Designing a minibinder for a MoaD/ThiS family protein

The target is a MoaD/ThiS family protein from the Terrabacteria group.

Target sequence: MAQFRIPGPLRRLSDGQVTVPVEAADLASAIDALDARYPGFRDRLLDEKGELRQFVNVYVNDEDVRLGAGLRAKVGSDDEIAIVPAVAGGTGAISPSVRQRGFRHLNNPGFCTVATPGINSRQWGDAG

Starting binder: SSEELEEQRFEFLVVAQDLYNKKYGKEKGLSPADQHRIYIRFVRNNEEARKTVMKETGLSEEAIEKIFKLAQ

In silico complex, binder last:
Amino acid sequence: MAQFRIPGPLRRLSDGQVTVPVEAADLASAIDALDARYPGFRDRLLDEKGELRQFVNVYVNDEDVRLGAGLRAKVGSDDEIAIVPAVAGGTGAISPSVRQRGFRHLNNPGFCTVATPGINSRQWGDAG
Amino acid sequence: SSEELEEQRFEFLVVAQDLYNKKYGKEKGLSPADQHRIYIRFVRNNEEARKTVMKETGLSEEAIEKIFKLAQ
């Protein structure tokens, strides 16, 4: 059986288990089997479109599945499926230089900062 | 409590991302830090989103304020 390695932020869903064995032929089926055993995993790993969330990385035998077949990545006996959240806790990525380097045009009109610095303070959370 | 805060932040991101994407569409090419900043600003600046996140995650106001500080 393949083994899911459950990260700390998700261990409540697996009742504290660090590893969860599953039988599946690919990652998509493995996630479904994990969710059937511990409800809630699919919703945390996949977005509404059924795609792997951008802040969740999945490695099969230490290889990032996005560099290969993604959810169709094959999974066999003795394989390790590592779930690794890309949560940037404590990085402090709110510096002005980070904002200047490309944050201002995220294809999101509600967050556009071009030419409205004083008016957009409410959109930035009152400098809070 | 460090593990609990990480769990709470992850749950926040799941709900916040779903709400953000429903309203604005999925952003592409964002670093993890940029994603957290965008979702946190969205929730801070949108009272309806904040209420929905709190309801769906069960997070208290205090917990959400801690998550906001982690993105600083």
């Amino acid at each position: 059986m393949a083994q899911f390695r459950i990260p700390g932020p998700l261990r409540r869903l697996s009742d504290g288990q660090v590893t969860v064995p599953v039988e599946a032929a690919d990652l998509a089926s493995a996630i479904d089997a994990l969710d059937a055993r511990y409800p809630g995993f699919r919703d945390r790993l996949l977005d509404e479109k059924g795609e792997l969330r951008q802040f969740v990385n999945v490695y099969v035998n230490d290889e990032d599945v996005r560099l290969g077949a993604g959810l169709r990545a094959k999974v066999g006996s003795d394989d390790e499926i590592a779930i690794v959240p890309a949560v940037a806790g404590g990085t402090g990525a709110i510096s002005p230089s980070v904002r200047q380097r490309g944050f201002r045009h995220l294809n999101n009109p509600g967050f556009c900062t071009v030419a409205t610095p004083g008016i957009n303070s409410r959109q930035w959370g009152d400098a809070g | 409590s460090s593990e609990e805060l990480e769990e709470q932040r992850f749950e926040f991101l799941v709900v916040a991302q779903d709400l953000y994407n429903k309203k604005y569409g999925k952003e592409k090419g964002l670093s993890p830090a940029d994603q957290h900043r965008i979702y946190i600003r969205f929730v801070r600046n949108n009272e309806e989103a904040r209420k929905t996140v709190m309801k769906e995650t069960g997070l208290s106001e205090e917990a959400i304020e801690k998550i906001f500080k982690l993105a600083q």

Every structure and binding outcome here comes from computation, not from experiment.

1. Problem: Binder Gln17, in helix 1, hydrogen-bonds to target Arg53 and rests against target Phe55, while Asp34 and Tyr39 in binder helix 2 lack stable contacts. What do Q17D, D34E and Y39R do? Solution: They bring a predicted gain, and this mutant becomes the parent. Asp17 keeps the packing and forms a salt bridge with target Arg53, while Arg39 hydrogen-bonds to target Gln54. Either polar link may help.

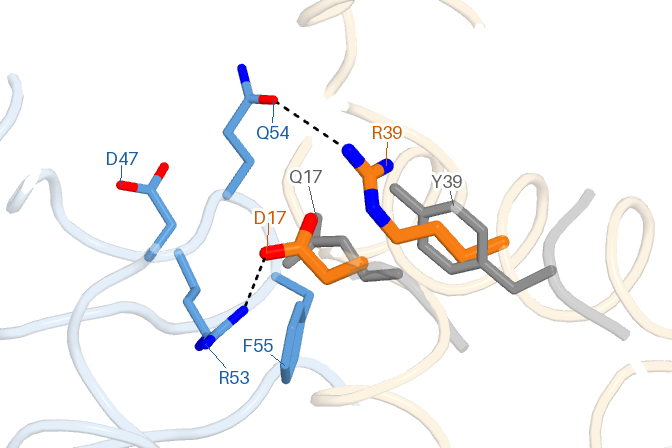
Q17D and Y39R, with old side chains gray, new ones orange, and target Asp47, Arg53, Gln54 and Phe55 blue. Each close-up shows one of several predicted models, with close polar atoms joined by dashes; the description keeps to bonds found in a majority of the models.

2. Problem: Binder Glu7 and Asp18 form salt bridges with target Arg12 and Arg53, respectively, and Gln35 touches target Gln54. How do E7A, D18P and Q35A fare? Solution: The predicted loss is large. Ala7 meets target Pro9 and Ala35 still reaches target Gln54, but both bridges vanish. Proline may also distort helix 1.

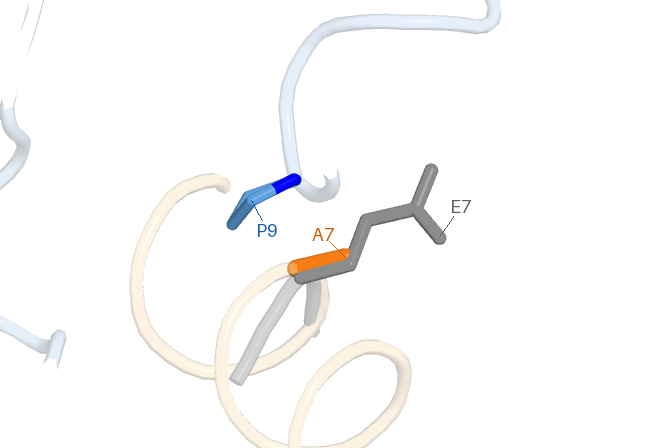
E7A beside target Pro9, with the parent overlaid on the new pose.

3. Problem: Binder Pro32, in helix 2, lies against target Phe55 and Asn57. What follows from P32A alone? Solution: A predicted gain makes this the new parent. Ala32 keeps the contact with target Phe55 but gives up Asn57. The smaller residue may let the helix settle more comfortably.

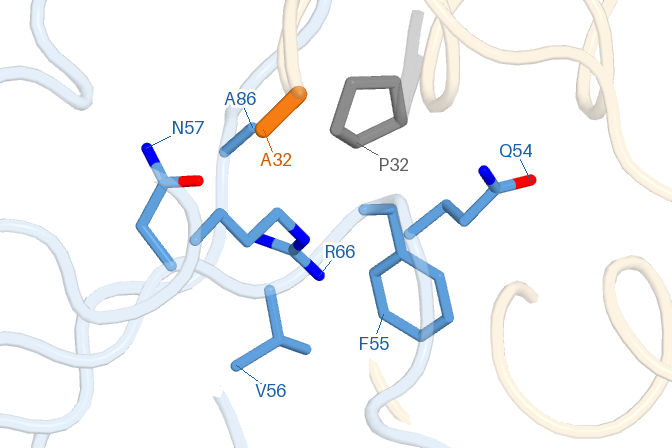
P32A amid target Gln54, Phe55, Val56 and Asn57.

4. Problem: Binder Lys22, in helix 1, grazes target Glu48, and Ile38 has no lasting partner. Do K22R and I38L matter? Solution: Yes, they yield a predicted gain and are carried forward. Arg22 forms a salt bridge with target Glu48, Leu38 stays off the target, and binder Arg39 loses its hydrogen bond. The new charge pair is a plausible cause, though neither substitution is tested alone.

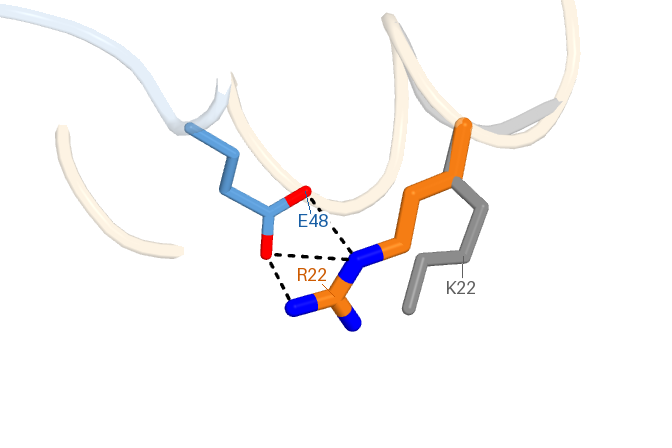
K22R beside target Glu48, with the parent overlaid on the new pose.

5. Problem: Binder Glu6 skims target Pro9, Arg22 pairs with target Glu48, and His36 contacts target Val87 and Ala88, hydrogen-bonding to the latter's backbone. What about E6W, R22Y and H36F? Solution: A large predicted loss follows. The binder docks differently, with Trp6 against target Pro9, Ser95 and Pro96. Tyr22 loses the bridge, and Phe36 keeps the packing without the hydrogen bond. Added aromatic surface apparently cannot make up for the disruption.

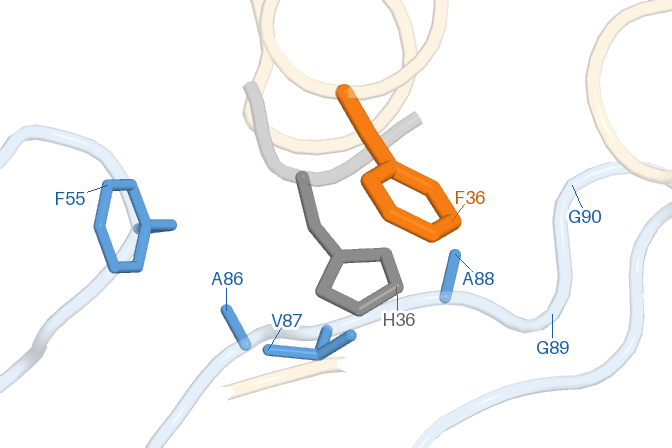
H36F near target Phe55 and Ala86 through Gly90.

6. Problem: Binder Asn21 just reaches target Asp47, and Ala33 brushes target Ala86 through Ala88. Where do N21K and A33G lead? Solution: They lead to a large predicted loss. Lys21 bridges to target Asp47, but binder Lys26 loses that partner, and the backbone of binder Glu27 releases target Gln54. The lysines may compete, and glycine may loosen helix 2.

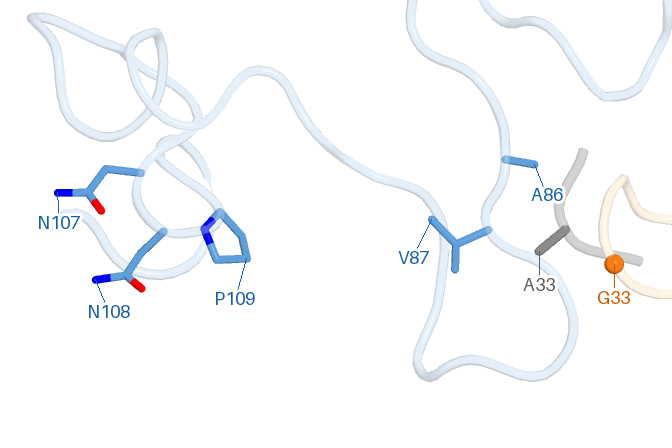
A33G with target Ala86, Val87 and Asn107 through Pro109.

7. Problem: Binder loop residues Gly29 and Leu30 have no regular target partners, and Leu70 in helix 4 grazes target Gly89 and Gly90. What comes of G29A, L30H and L70I? Solution: The mutant shows a predicted loss. The pose moves, but contacts at these positions hardly change and leave the result unexplained.

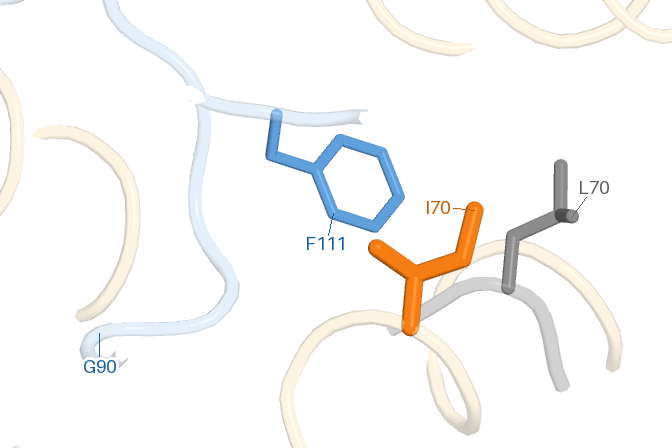
L70I with target Gly90 and Phe111.

8. Problem: Binder Glu6 lightly touches target Pro9, Ala33 skims target Ala86 through Ala88, and Leu38 lacks a partner. How do E6R, A33D and L38Y compare with the parent? Solution: They cause a large predicted loss. None of the new side chains engages the target firmly, and target Gln54 trades its bond to the backbone of binder Glu27 for one to Leu30. This loop rearrangement may be costly.

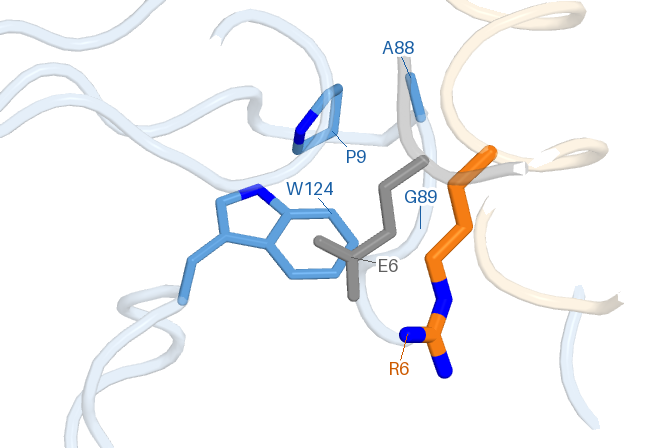
E6R with target Pro9, Ala88, Gly89 and Trp124.

9. Problem: Binder Glu7 pairs with target Arg12, Leu13 leans on target Phe55, and Lys69 makes no stable contact. What is the effect of E7Q, L13M and K69R? Solution: Predicted binding is essentially unchanged, so the parent stays. Gln7 hydrogen-bonds to target Arg12 and Met13 still meets target Phe55, suggesting that similar side chains can fill these roles.

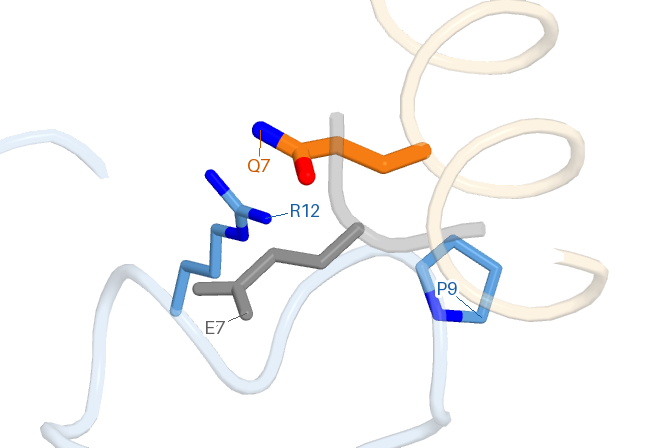
E7Q beside target Pro9 and Arg12.

10. Problem: Binder Lys26, in the loop, bridges target Asp47 and Glu51 and touches Gln54. Binder Arg9 grazes target Val87, and Ser31 has no partner. What happens with R9I, K26W and S31N? Solution: The result is a large predicted loss. Ile9 settles against target Val87, but Trp26 only brushes target Lys49 and Gln54. Removing a positive charge from an acidic patch probably hurts.

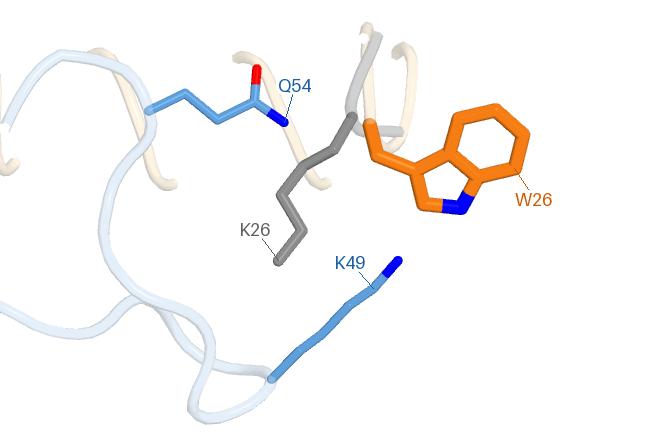
K26W near target Lys49 and Gln54, with the parent overlaid on the new pose.

11. Problem: Binder Phe10, in helix 1, nestles among target Pro9, Leu10, Arg44, Phe55, Val56 and Pro85. Binder Lys26 pairs with target Asp47 and Glu51, while Leu30 has no partner. How do F10T, K26R and L30F perform? Solution: They produce a large predicted loss. No reliable binding arrangement emerges, so the new contacts are unknown. Threonine is probably too small and polar for this mostly hydrophobic pocket, though the other substitutions may contribute.

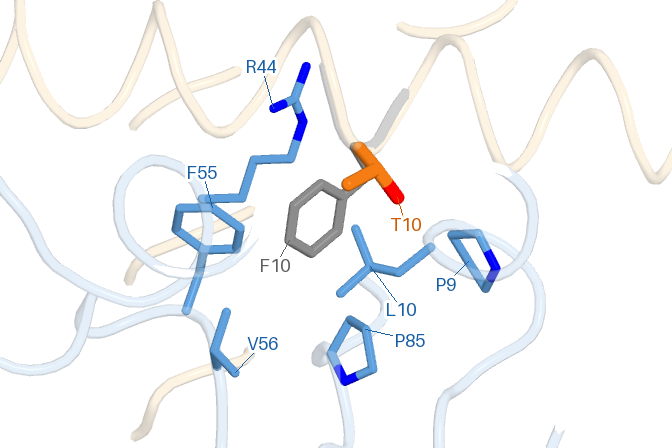
F10T laid onto the parent's pose, among target Pro9, Leu10, Arg44, Phe55, Val56 and Pro85.

12. Problem: Binder Glu11, in helix 1, forms a salt bridge with target Arg44, whereas Leu38 stays off the target. What do E11A and L38W bring? Solution: Again the predicted loss is large. The binder adopts another pose, and neither new residue holds the target. The missing bridge may matter, as may tryptophan's bulk.

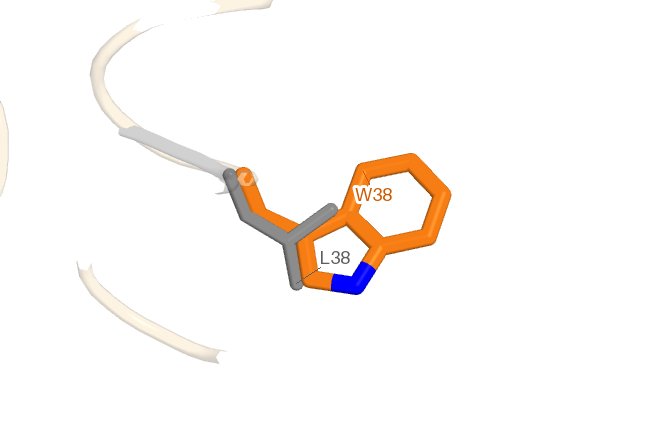
L38W, with the parent overlaid on the new pose and no target residue close enough to draw.

13. Problem: The backbone of binder loop residue Glu27 hydrogen-bonds to target Gln54. What does E27P do by itself? Solution: It gives a predicted loss. Pro27 lacks the bond, and binder Arg37 leaves target Ala88. In this parent, proline's rigidity may hold the loop out of position.

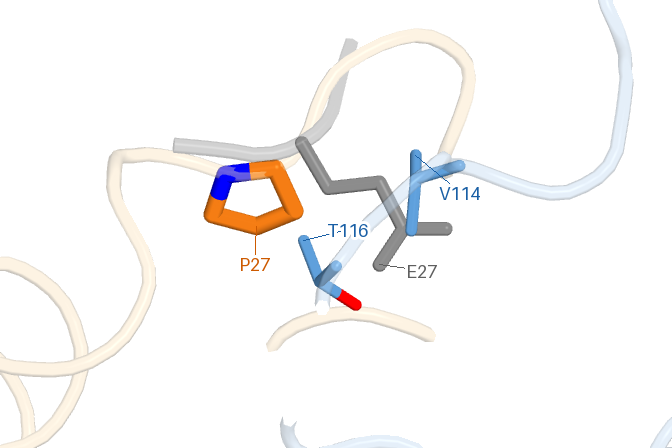
E27P with target Val114 and Thr116, the parent overlaid on the new pose.

14. Problem: Binder Ala32 sits against target Phe55, while binder Gly29 and Ser31 lack partners. How do G29V, S31L and A32Y turn out? Solution: This mutant suffers a large predicted loss. Tyr32 leaves target Phe55 and merely skims Gln54 and Arg66, and binder Glu27 loses its backbone bond. Together with P32A, this suggests that position 32 suits a small residue.

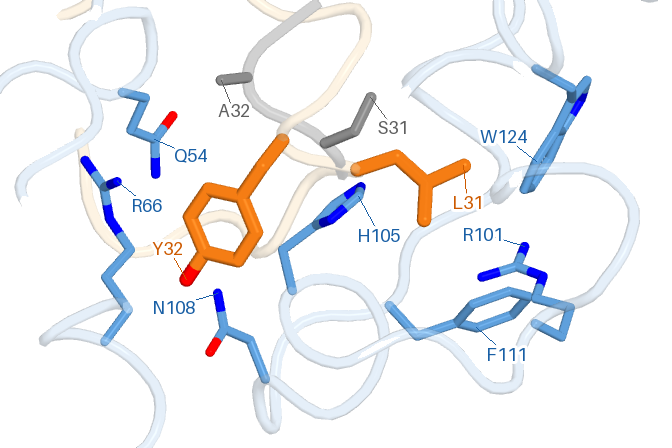
A32Y and S31L with target residues including Gln54 and Arg66, the parent overlaid on the new pose.

15. Problem: Binder Glu27 bonds to target Gln54, His36 touches target Val87 and bonds to the Ala88 backbone, and Ala71 grazes target Ala88. What results from combining E27P, H36A and A71S? Solution: The combination earns a predicted gain and becomes the parent. Pro27 now keeps the backbone bond, Ala36 only brushes target Phe55 and Ala86, and Ser71 has no partner. Binder Arg9 hydrogen-bonds to the backbone of target Ala86, and Arg39 regains target Gln54. Trimming His36 may allow a fit that accommodates proline, but no mutant isolates that effect.

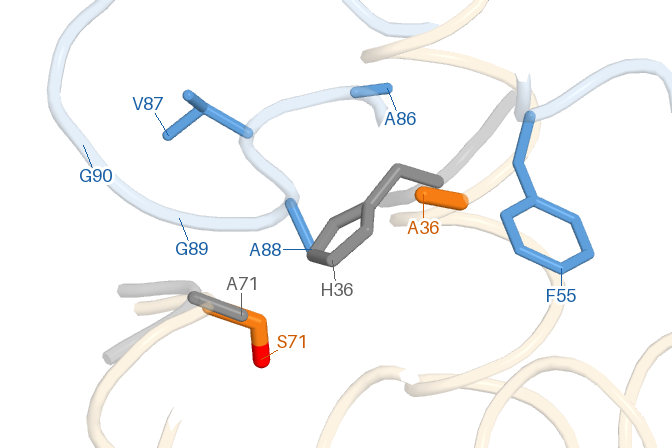
H36A and A71S near target Phe55 and Ala86 through Gly90.

16. Problem: Binder Glu7 pairs with target Arg12, Asp18 pairs with target Arg53 close to the like-charged Glu48, and Gln35 contacts target Gln54 and Phe55. What do E7A, D18Q and Q35D change? Solution: There is a predicted loss. Gln18 hydrogen-bonds to target Glu48, but both salt bridges disappear, Asp35 no longer reaches target Phe55, and binder Pro27 loses its backbone bond. These costs seem to outweigh any relief from repulsion.

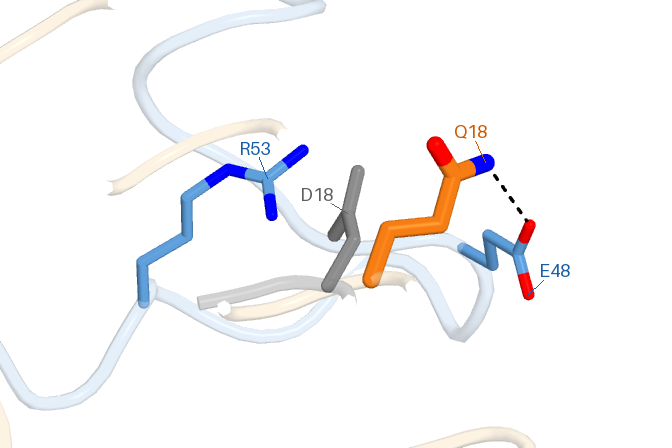
D18Q beside target Glu48 and Arg53.

Mutant 15 is the best design, with a large predicted gain over the start and a confidently modelled interface. It carries Q17D, K22R, E27P, P32A, D34E, H36A, I38L, Y39R and A71S.

Final binder: SSEELEEQRFEFLVVADDLYNRKYGKPKGLSAAEQARLRIRFVRNNEEARKTVMKETGLSEEAIEKIFKLSQ

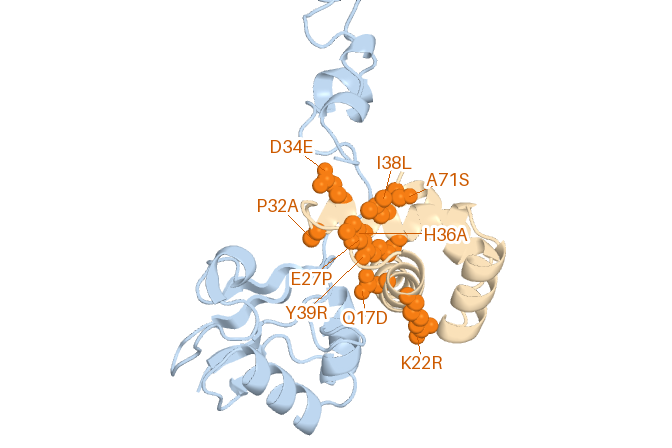
The final complex, with the target pale blue, the binder pale orange and side chains that differ from the start as orange spheres.

The predictions favor a hydrophobic center ringed by complementary charges. Aromatic binder Phe10 fills the pocket around target Leu10, Phe55 and Val56, while leucine or methionine at binder position 13 and a small residue at 32 flank target Phe55. Acids at binder positions 7 and 11 meet target Arg12 and Arg44, although glutamine appears tolerable at 7, and acids at 17 and 18 share target Arg53. Basic residues at binder positions 22 and 26 answer target Glu48, Asp47 and Glu51. Hydrogen bonds link binder Arg39 and the backbone at 27 to target Gln54, and binder Arg9 to target Ala86.

The predictions disfavor mutants that strip these salt bridges, shrink Phe10, put proline within helix 1, place large aromatics at binder positions 32 or 38, or break the bond between position 27 and target Gln54. Most of these lessons come from grouped substitutions, and E27P shows that the same change can fare differently in different company.